A tryptophan on one strand of the target lies among the largely hydrophobic side chains that form this binding site. The target is a DUF3575 domain-containing protein from an unclassified Alteromonas, possibly a single domain of it, and the binder is a 79-residue miniprotein with three helices.

Target: MMKKLTLGLSALICIPCIATADGFDFSLSGGFPFLITPTVSTTHDGIEYYANLKIGLDGGLSLGAEKQYGNHVYGVFIGAVGARKTEFSCFDNDECDFILFEFEEKTTQGIGLSYEYRFNSTRDGWAFRLEGGYGEESRHNEKRFDGNVQIVYHF

Starting binder: GEEEEEDEFFDDFDESEVGFFKFNANLLAELSKDDDDGKEIAALVLAFLEFAKNNKNNKKALKEAMATLLAETLAVASR

This is the structural model for those sequences.
């Protein structure tokens, strides 16, 4: 799958980077398998809607909605759920060939659930985030469960 | 200030917190040595982290820098 799937969303956030009446909120996260994930979000009626670009060994775009209850945030999203490297120790035999010949990370794109724990009951500051879901591997169209973990800083 | 515990813990970008993101950005660059897009994104993140370290008390500037980072990262990823 090529990068062309992100074209529609680039127009959403590139030109009007200036805050609107409600403004946009931003966060930066790092973790595994997505090493860097910038996120833009907006809150409407207590629901946080967000888009992010997960960047790692493979990457992807995600769109989601989540709601905070105390220090806990629960949500749903579509997009990049996880990525797994299929390369491990190869023993120079045919079995390694069919499983480990794909040594590049492959993003699982699909539907997921998110959980975030915020150290403050407000949005800003540090948080831990877990995401898990089900989708298709971007290269082989294999359906699988996947996940990611993040440490988030909300601006 | 007398709220040093909260201030120190909640300080915007301390050097150790910048170090976490800096480590991840450097790892991205190292793992992307065959991919110019990954290296470019890592460089964009590192530049943002340096700006954020020097502007930790200016939330408006940080918000603008994050918007710029997101836009530039998306542009690189969509090339």
């Amino acid at each position: 799958m090529m990068k062309k799937l992100t074209l529609g969303l680039s127009a959403l956030i590139c030109i009007p980077c200036i805050a609107t009446a409600d403004g946009f909120d931003f966060s930066l996260s790092g973790g595994f398998p997505f090493l860097i994930t910038p996120t833009v979000s907006t809150t409407h009626d207590g629901i946080e809607y967000y888009a992010n670009l997960k960047i790692g060994l493979d990457g992807g775009l995600s769109l989601g909605a989540e709601k905070q209850y105390g220090n806990h945030v629960y949500g749903v999203f579509i997009g990049a759920v996880g990525a797994r490297k299929t390369e491990f120790s190869c023993f120079d035999n045919d079995e390694c060939d069919f499983i480990l010949f794909e040594f590049e990370e492959k993003t699982t794109q699909g539907i997921g659930l998110s959980y975030e724990y915020r150290f403050n009951s407000t949005r800003d500051g540090w948080a831990f985030r877990l995401e898990g879901g089900y989708g298709e591997e971007s290269r082989h169209n294999e359906k699988r469960f996947d996940g990611n973990v993040q440490i988030v800083y909300h601006f | 200030g007398e709220e040093e515990e909260e201030d120190e813990f909640f300080d915007d970008f301390d050097e150790s917190e910048v170090g976490f993101f800096k480590f991840n950005a450097n790892l991205l660059a190292e793992l992307s040595k065959d991919d110019d897009d990954g290296k470019e994104i890592a460089a964009l993140v590192l530049a943002f982290l340096e700006f954020a370290k020097n502007n930790k008390n200016n939330k408006k500037a940080l918000k603008e820098a994050m918007a710029t980072l997101l836009a530039e990262t998306l542009a690189v990823a969509s090339r």

Every structure and outcome here is a computed view of the interface, not a laboratory measurement. Each candidate makes replacements in the reference, the best binder so far. Residues belong to the binder unless assigned to the target.

## Candidate 1

Does F9->I + K63->T + L69->I + L70->F hold the target more firmly than the reference?

Result: No, much less firmly, by prediction. On helix 3, K63 hydrogen-bonds to the target's F24 backbone and lies against its F26, while the shorter threonine only grazes F24. F70 trades target P38 for N52 and L53, and the binder shifts. Positions 9 and 69 contribute little either way.

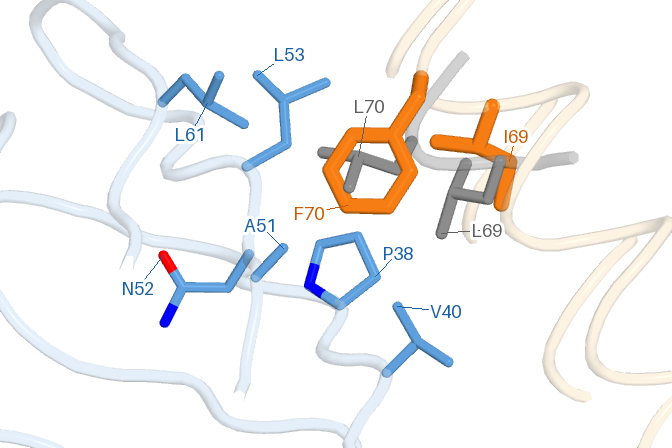
L70->F and L69->I near target P38, V40 and L53, with the old binder overlaid on the new pose, old side chains gray, new ones orange and target residues blue. Only one of the repeated predictions is pictured each time, with dashes for its possible hydrogen bonds; a bond that most other predictions lack is treated as absent in the text.

## Candidate 2

Does D12->S + N24->F + L31->Y improve binding, or is it a liability?

Result: It is a large predicted liability. N24, on helix 1, hydrogen-bonds to the target's L35 backbone, which phenylalanine's ring cannot do. That loss may outweigh the ring's wider contact and Y31's new hydrogen bonds to target L57 and E105.

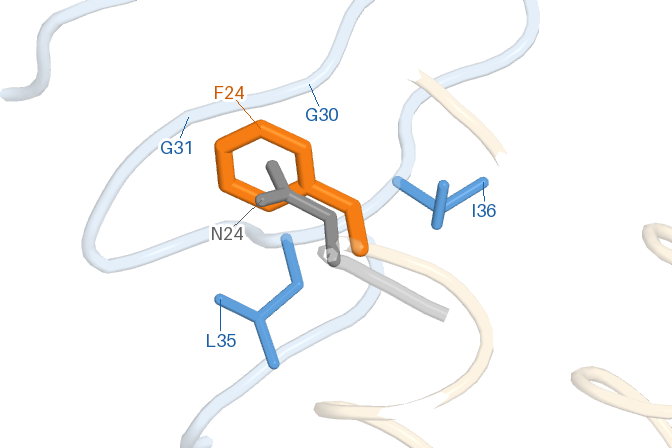
N24->F beside target G30, G31, L35 and I36.

## Candidate 3

Would you regret ordering N24->F + L62->F?

Result: Probably, as predicted binding gets far worse. The binder cannot be placed reliably, so its new contacts are unknown. L62 only brushes target F155 in the reference, making the lost polar group at 24 the likelier cause.

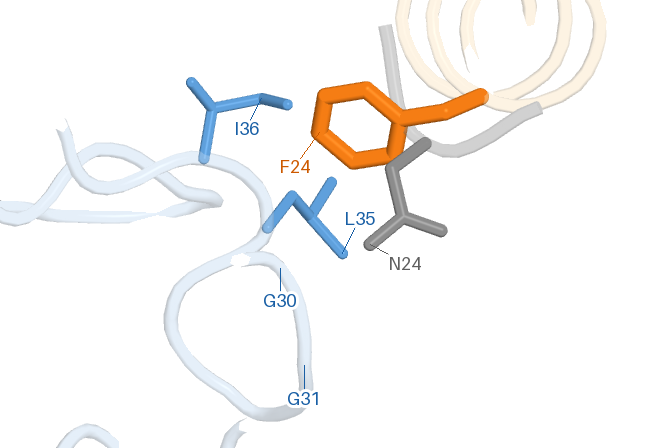
N24->F overlaid on the earlier pose, near target G31, L35 and I36.

## Candidate 4

Is it true that E8->S + N24->I + A77->L leaves binding unaffected?

Result: No, predicted binding drops sharply, with no dependable pose. E8 and A77 have little contact to lose, whereas isoleucine again removes the hydrogen-bonding side chain at 24.

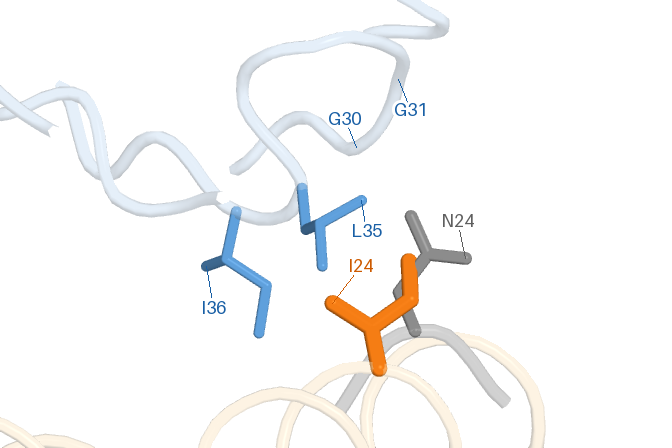
N24->I beside target G30, G31, L35 and I36.

## Candidate 5

What is the likely effect of E17->D + M66->F + L70->R?

Result: A large predicted loss, with the binder's position uncertain. M66 normally nestles among target F26, L28, P38 and F155, and L70 against target P38 and V40. A rigid ring and a charge may fit this oily patch poorly. Aspartate also shortens the side chain facing target W126.

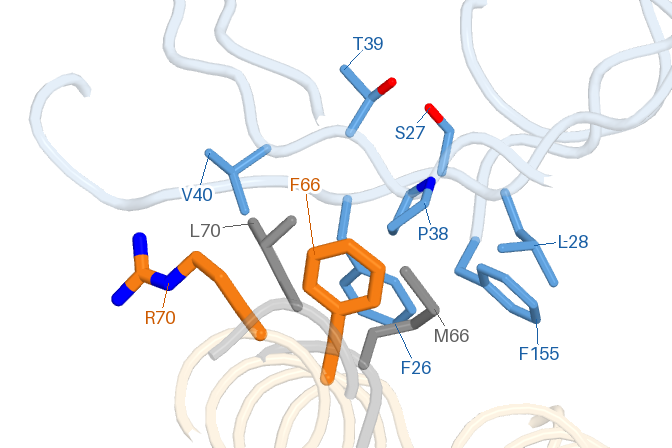
M66->F and L70->R near target F26, L28, P38 and V40.

## Candidate 6

Is the target gripped more firmly after L27->M + K63->L + L74->I?

Result: No, the modelled grip is far weaker. L63 keeps target F24 and F26 as neighbours but cannot make lysine's hydrogen bond, and I74 loses target L53. M27 still meets target L35, while the shifted pose separates M66 from target F155.

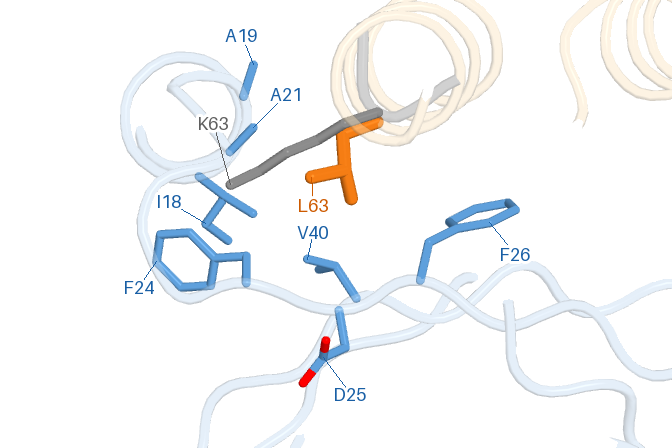
K63->L near target F24, D25 and F26, with the old binder overlaid on the new pose.

## Candidate 7

Does D12->F + F48->M help or hinder?

Result: It hinders predicted binding. F48, on helix 2, spans target L28 and F155, while methionine only skims L28, suggesting that the ring's breadth is useful. F12 finds no lasting partner, and F13 loses target Y153 as the binder moves.

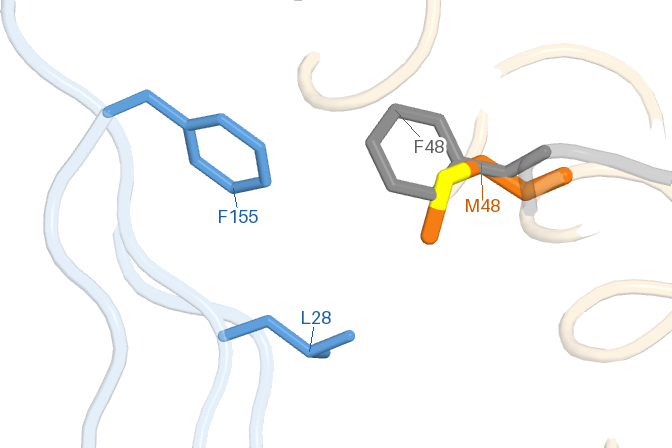
F48->M beside target L28 and F155.

## Candidate 8

Would F20->Y + K63->F + L74->Y be an order to regret?

Result: Probably, since computed binding is much worse. Y20 gains a hydrogen bond to the target's G30 backbone, but F63 forfeits the one to target F24. Y74 leaves target L53 for L7 in a shifted pose, so both helix 3 replacements are suspects.

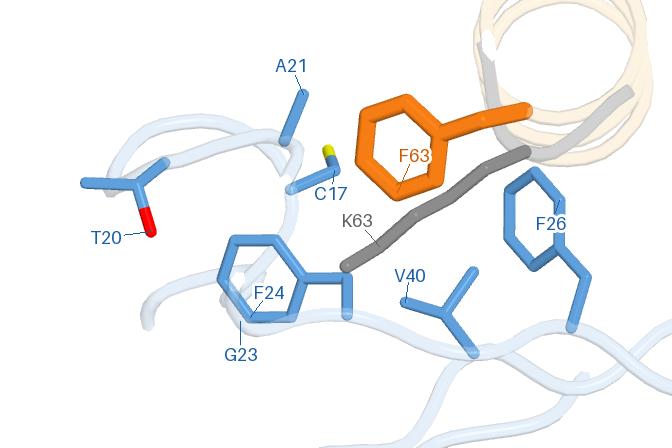
K63->F near target F24 and F26.

## Candidate 9

Does binding stay the same with F13->L + M66->I?

Result: No, it is predicted to fall steeply. In the loop before helix 1, F13 lies against target Y153 and F155, whereas leucine swaps F155 for W126. I66 exchanges target P38 for S27. The contacts change only modestly, so the exact shapes of these side chains may matter.

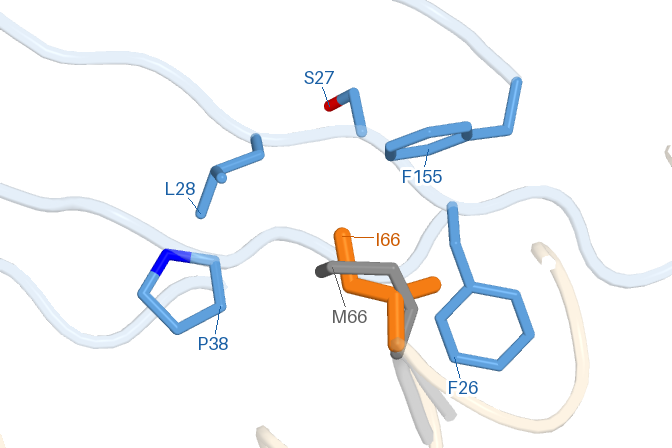
M66->I among target F26, S27, L28, P38 and F155.

## Candidate 10

What should we expect from E8->G + N24->Q + K39->Q?

Result: A predicted gain, and this becomes the reference. Glutamine keeps asparagine's amide on a longer stalk. In an adjusted pose it hydrogen-bonds to the target backbone at G31 as well as L35, still touching I36. Positions 8 and 39 make no lasting contact, so Q24 is the likeliest contributor, though it is not tested alone.

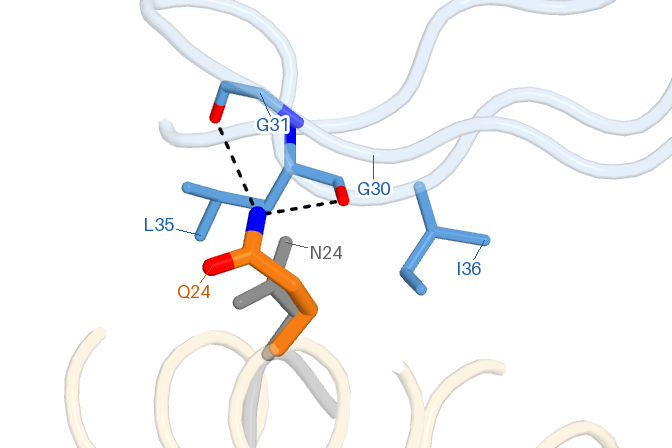
N24->Q beside target G30, G31, L35 and I36.

## Candidate 11

Does D14->P + E17->A secure the target more firmly?

Result: Yes, more firmly by prediction, and both replacements enter the reference. Proline rests against target Y153, where aspartate has no steady contact. A17 gives up glutamate's hydrogen bond to target W126 and its contact with Y153, but still touches the tryptophan. Compact, uncharged side chains may suit these aromatic rings.

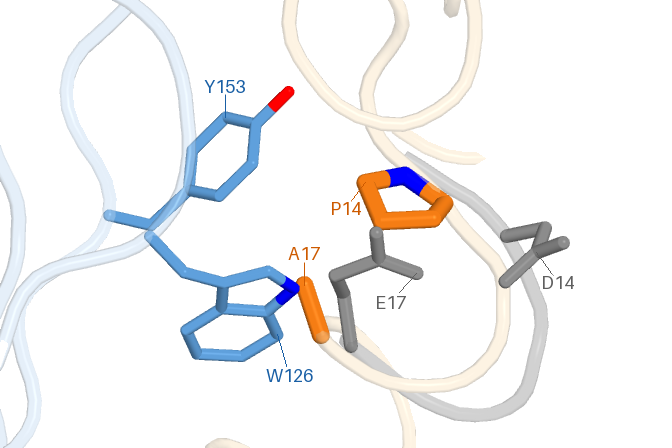
D14->P and E17->A beside target W126 and Y153.

## Candidate 12

Is F20->Y + F21->I + A77->L + R79->M an asset or a liability?

Result: A serious predicted liability. F21 reaches from target L28 and S29 to W126 and Y153, but isoleucine misses both rings. P14 and the D12 backbone also lose target Y153. Y20's hydrogen bond to target G30 apparently cannot compensate, and positions 77 and 79 add little.

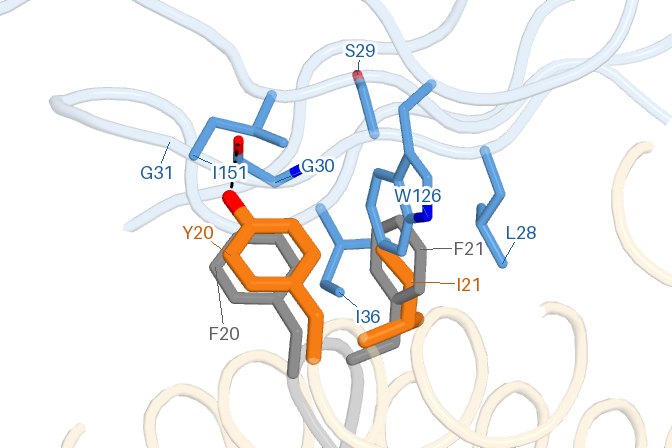
F21->I and F20->Y near target L28, G30, W126 and I151.

## Candidate 13

Would you be sorry to have ordered F20->S + L31->G?

Result: Probably, for predicted binding is far poorer. Serine loses F20's contacts with target G30, W126 and I151, and glycine all but abandons target L57. Both remove hydrophobic surface with nothing in return, and glycine may also loosen helix 1.

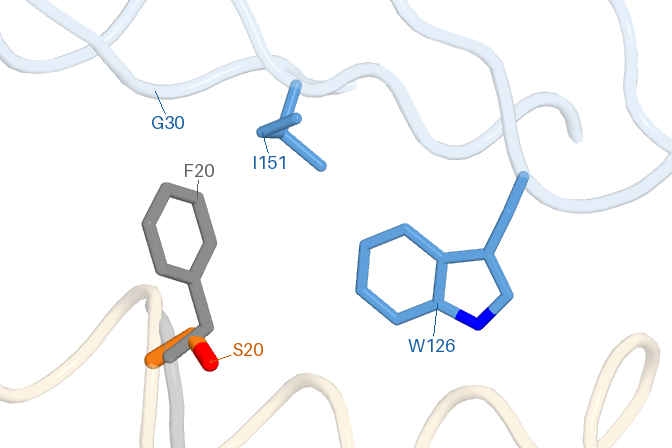
F20->S near target G30, W126 and I151.

## Candidate 14

Is binding indifferent to A17->W + A25->F + M66->V?

Result: No, modelled binding drops a long way. W17 reaches target W126, Y153 and F155, but F13 loses the latter pair, as though crowded out. The short V66 no longer reaches target L28 or P38, and F25 only brushes target I36.

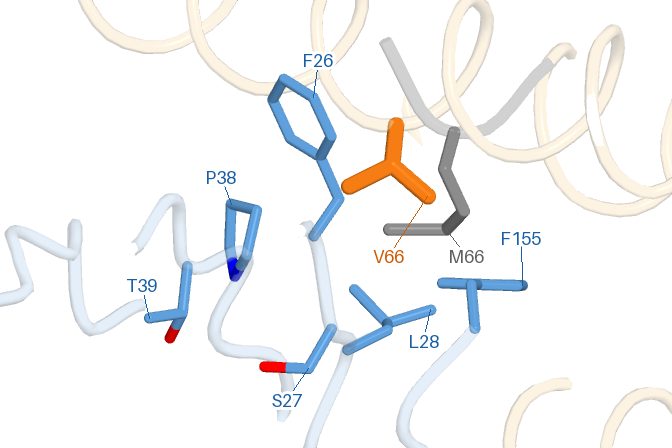
M66->V near target F26, L28, P38 and F155.

## Candidate 15

What is F13->R + L27->Q + A67->L likely to do?

Result: It brings a large predicted loss. The polar R13 and Q27 scarcely reach target Y153 and L35, which their hydrophobic predecessors cover. A67 fits against target A19 and F26, and leucine, perhaps too bulky, loses both as the binder shifts.

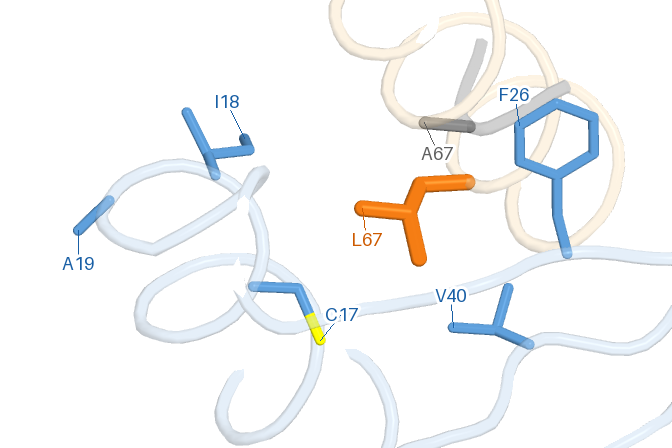
A67->L near target C17, A19, F26 and V40.

## Candidate 16

Does I41->W + V45->F + L62->E tighten the hold on the target?

Result: No, the predicted hold is much looser. On helix 2, W41 adds target L53, and F45 adds target L28, P38 and I55. Yet the binder moves, and F20, Q24 and M66 lose contacts, so the rings may prop the interface apart. The charged E62 also loses target F155.

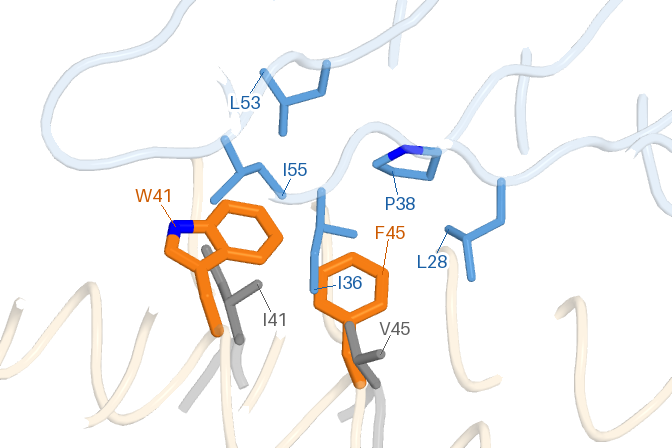
I41->W and V45->F near target L28, I36, P38, L53 and I55.

## Candidate 17

Does F20->T + G38->L + L70->M + T73->I benefit binding or harm it?

Result: It benefits predicted binding, and the whole set joins the reference. L38 reaches target L57, which glycine does not. Flexible M70 leaves target I15 but adds F26 and T39, while I73 offers target L53 and I55 a fully hydrophobic side chain. T20 keeps only target W126, so a ring at 20 is dispensable in this combination. No replacement can be credited alone.

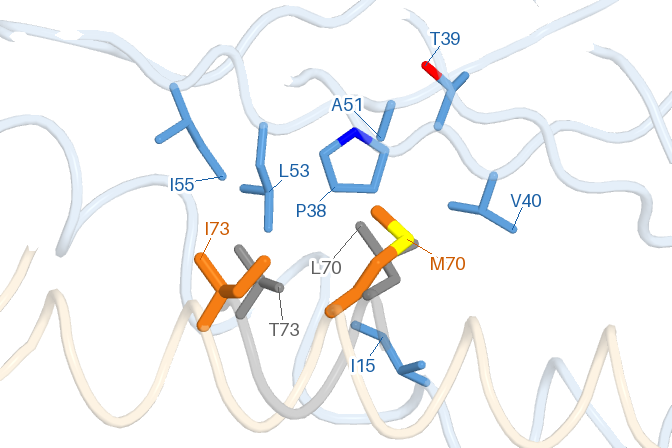
L70->M and T73->I near target P38, T39, V40, L53 and I55.

## Candidate 18

Is F21->I + Q24->L + A67->V + I73->L a purchase you would regret?

Result: Probably, as computed binding worsens greatly and no trustworthy pose emerges. The set removes F21's broad ring and Q24's hydrogen bonds to the target backbone, and enlarges position 67. Any of these could be responsible.

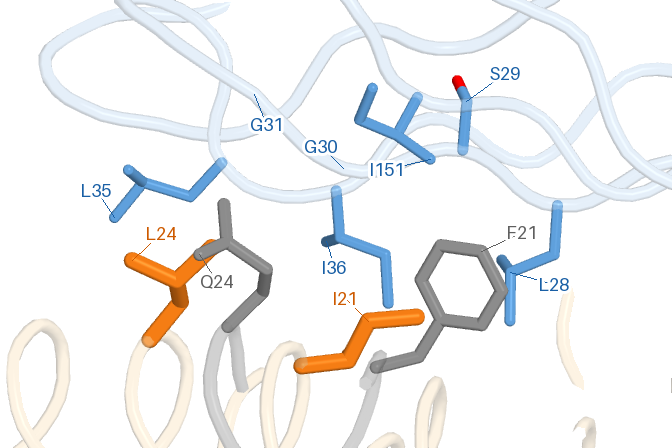
F21->I and Q24->L near target L28, G31, L35 and I36.

## Candidate 19

Is it true that F21->M + L28->I + L74->N makes no difference?

Result: No, predicted binding falls heavily, and the placement is unreliable. Methionine lacks F21's flat face, isoleucine reshapes the side chain facing target L35, I55 and G56, and asparagine is a polar substitute beside target L12 and L53. Without a pose, these explanations remain tentative.

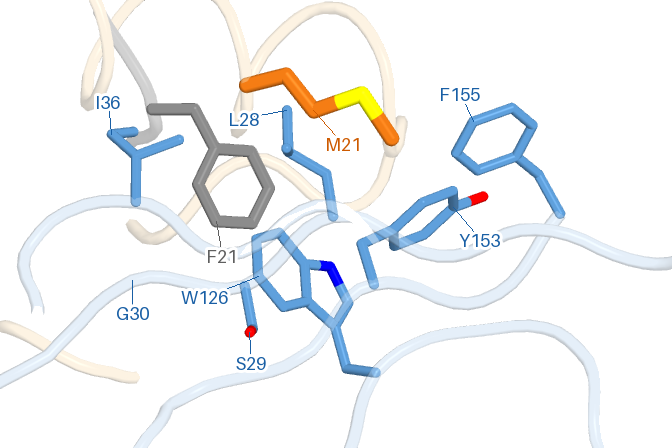
F21->M overlaid on the earlier pose, near target L28, I36, W126 and Y153.

## What the target wants

The best design is candidate 17, which carries E8->G + D14->P + E17->A + F20->T + N24->Q + G38->L + K39->Q + L70->M + T73->I. It is predicted to bind far better than the starting binder, with a confidently modelled interface.

Final binder: GEEEEEDGFFDDFPESAVGTFKFQANLLAELSKDDDDLQEIAALVLAFLEFAKNNKNNKKALKEAMATLMAEILAVASR

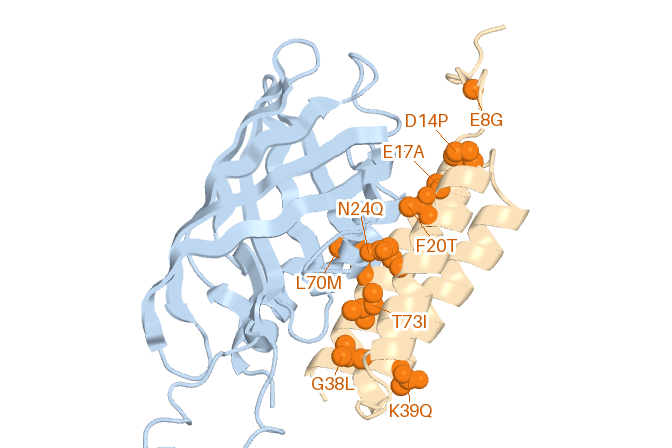
The final complex, with the target pale blue, the binder pale orange and side chains that differ from the start shown as orange spheres.

The predictions favor a broad hydrophobic face with a few well-placed polar groups, though replacements are always tested in sets, so each preference is an inference. Around target W126, Y153 and F155, they favor phenylalanine at binder positions 13 and 21, with compact P14 and A17 nearby.

They favor an amide at 24, preferably glutamine, to bond with the target backbone at G31 and L35. Lysine suits 63, where it bonds to the target's F24 backbone and, in the final design, forms a salt bridge with target D25. K59 likewise pairs with target D124.

Over target F26, L28 and P38, the predictions favor flexible M66 and M70, flanked by F48, L62 and a small A67. Aliphatic L27, L28, L38, I41, V45, I73 and L74 cover the surface formed by target L35, I36, L53, I55 and L57.

They disfavor hydrophobic substitutes at 24 and 63, removing the rings at 13 and 21, charges at 62 and 70, and large rings at 17, 41 and 45. Extra contact from a bigger side chain can come at the expense of its neighbours' fit.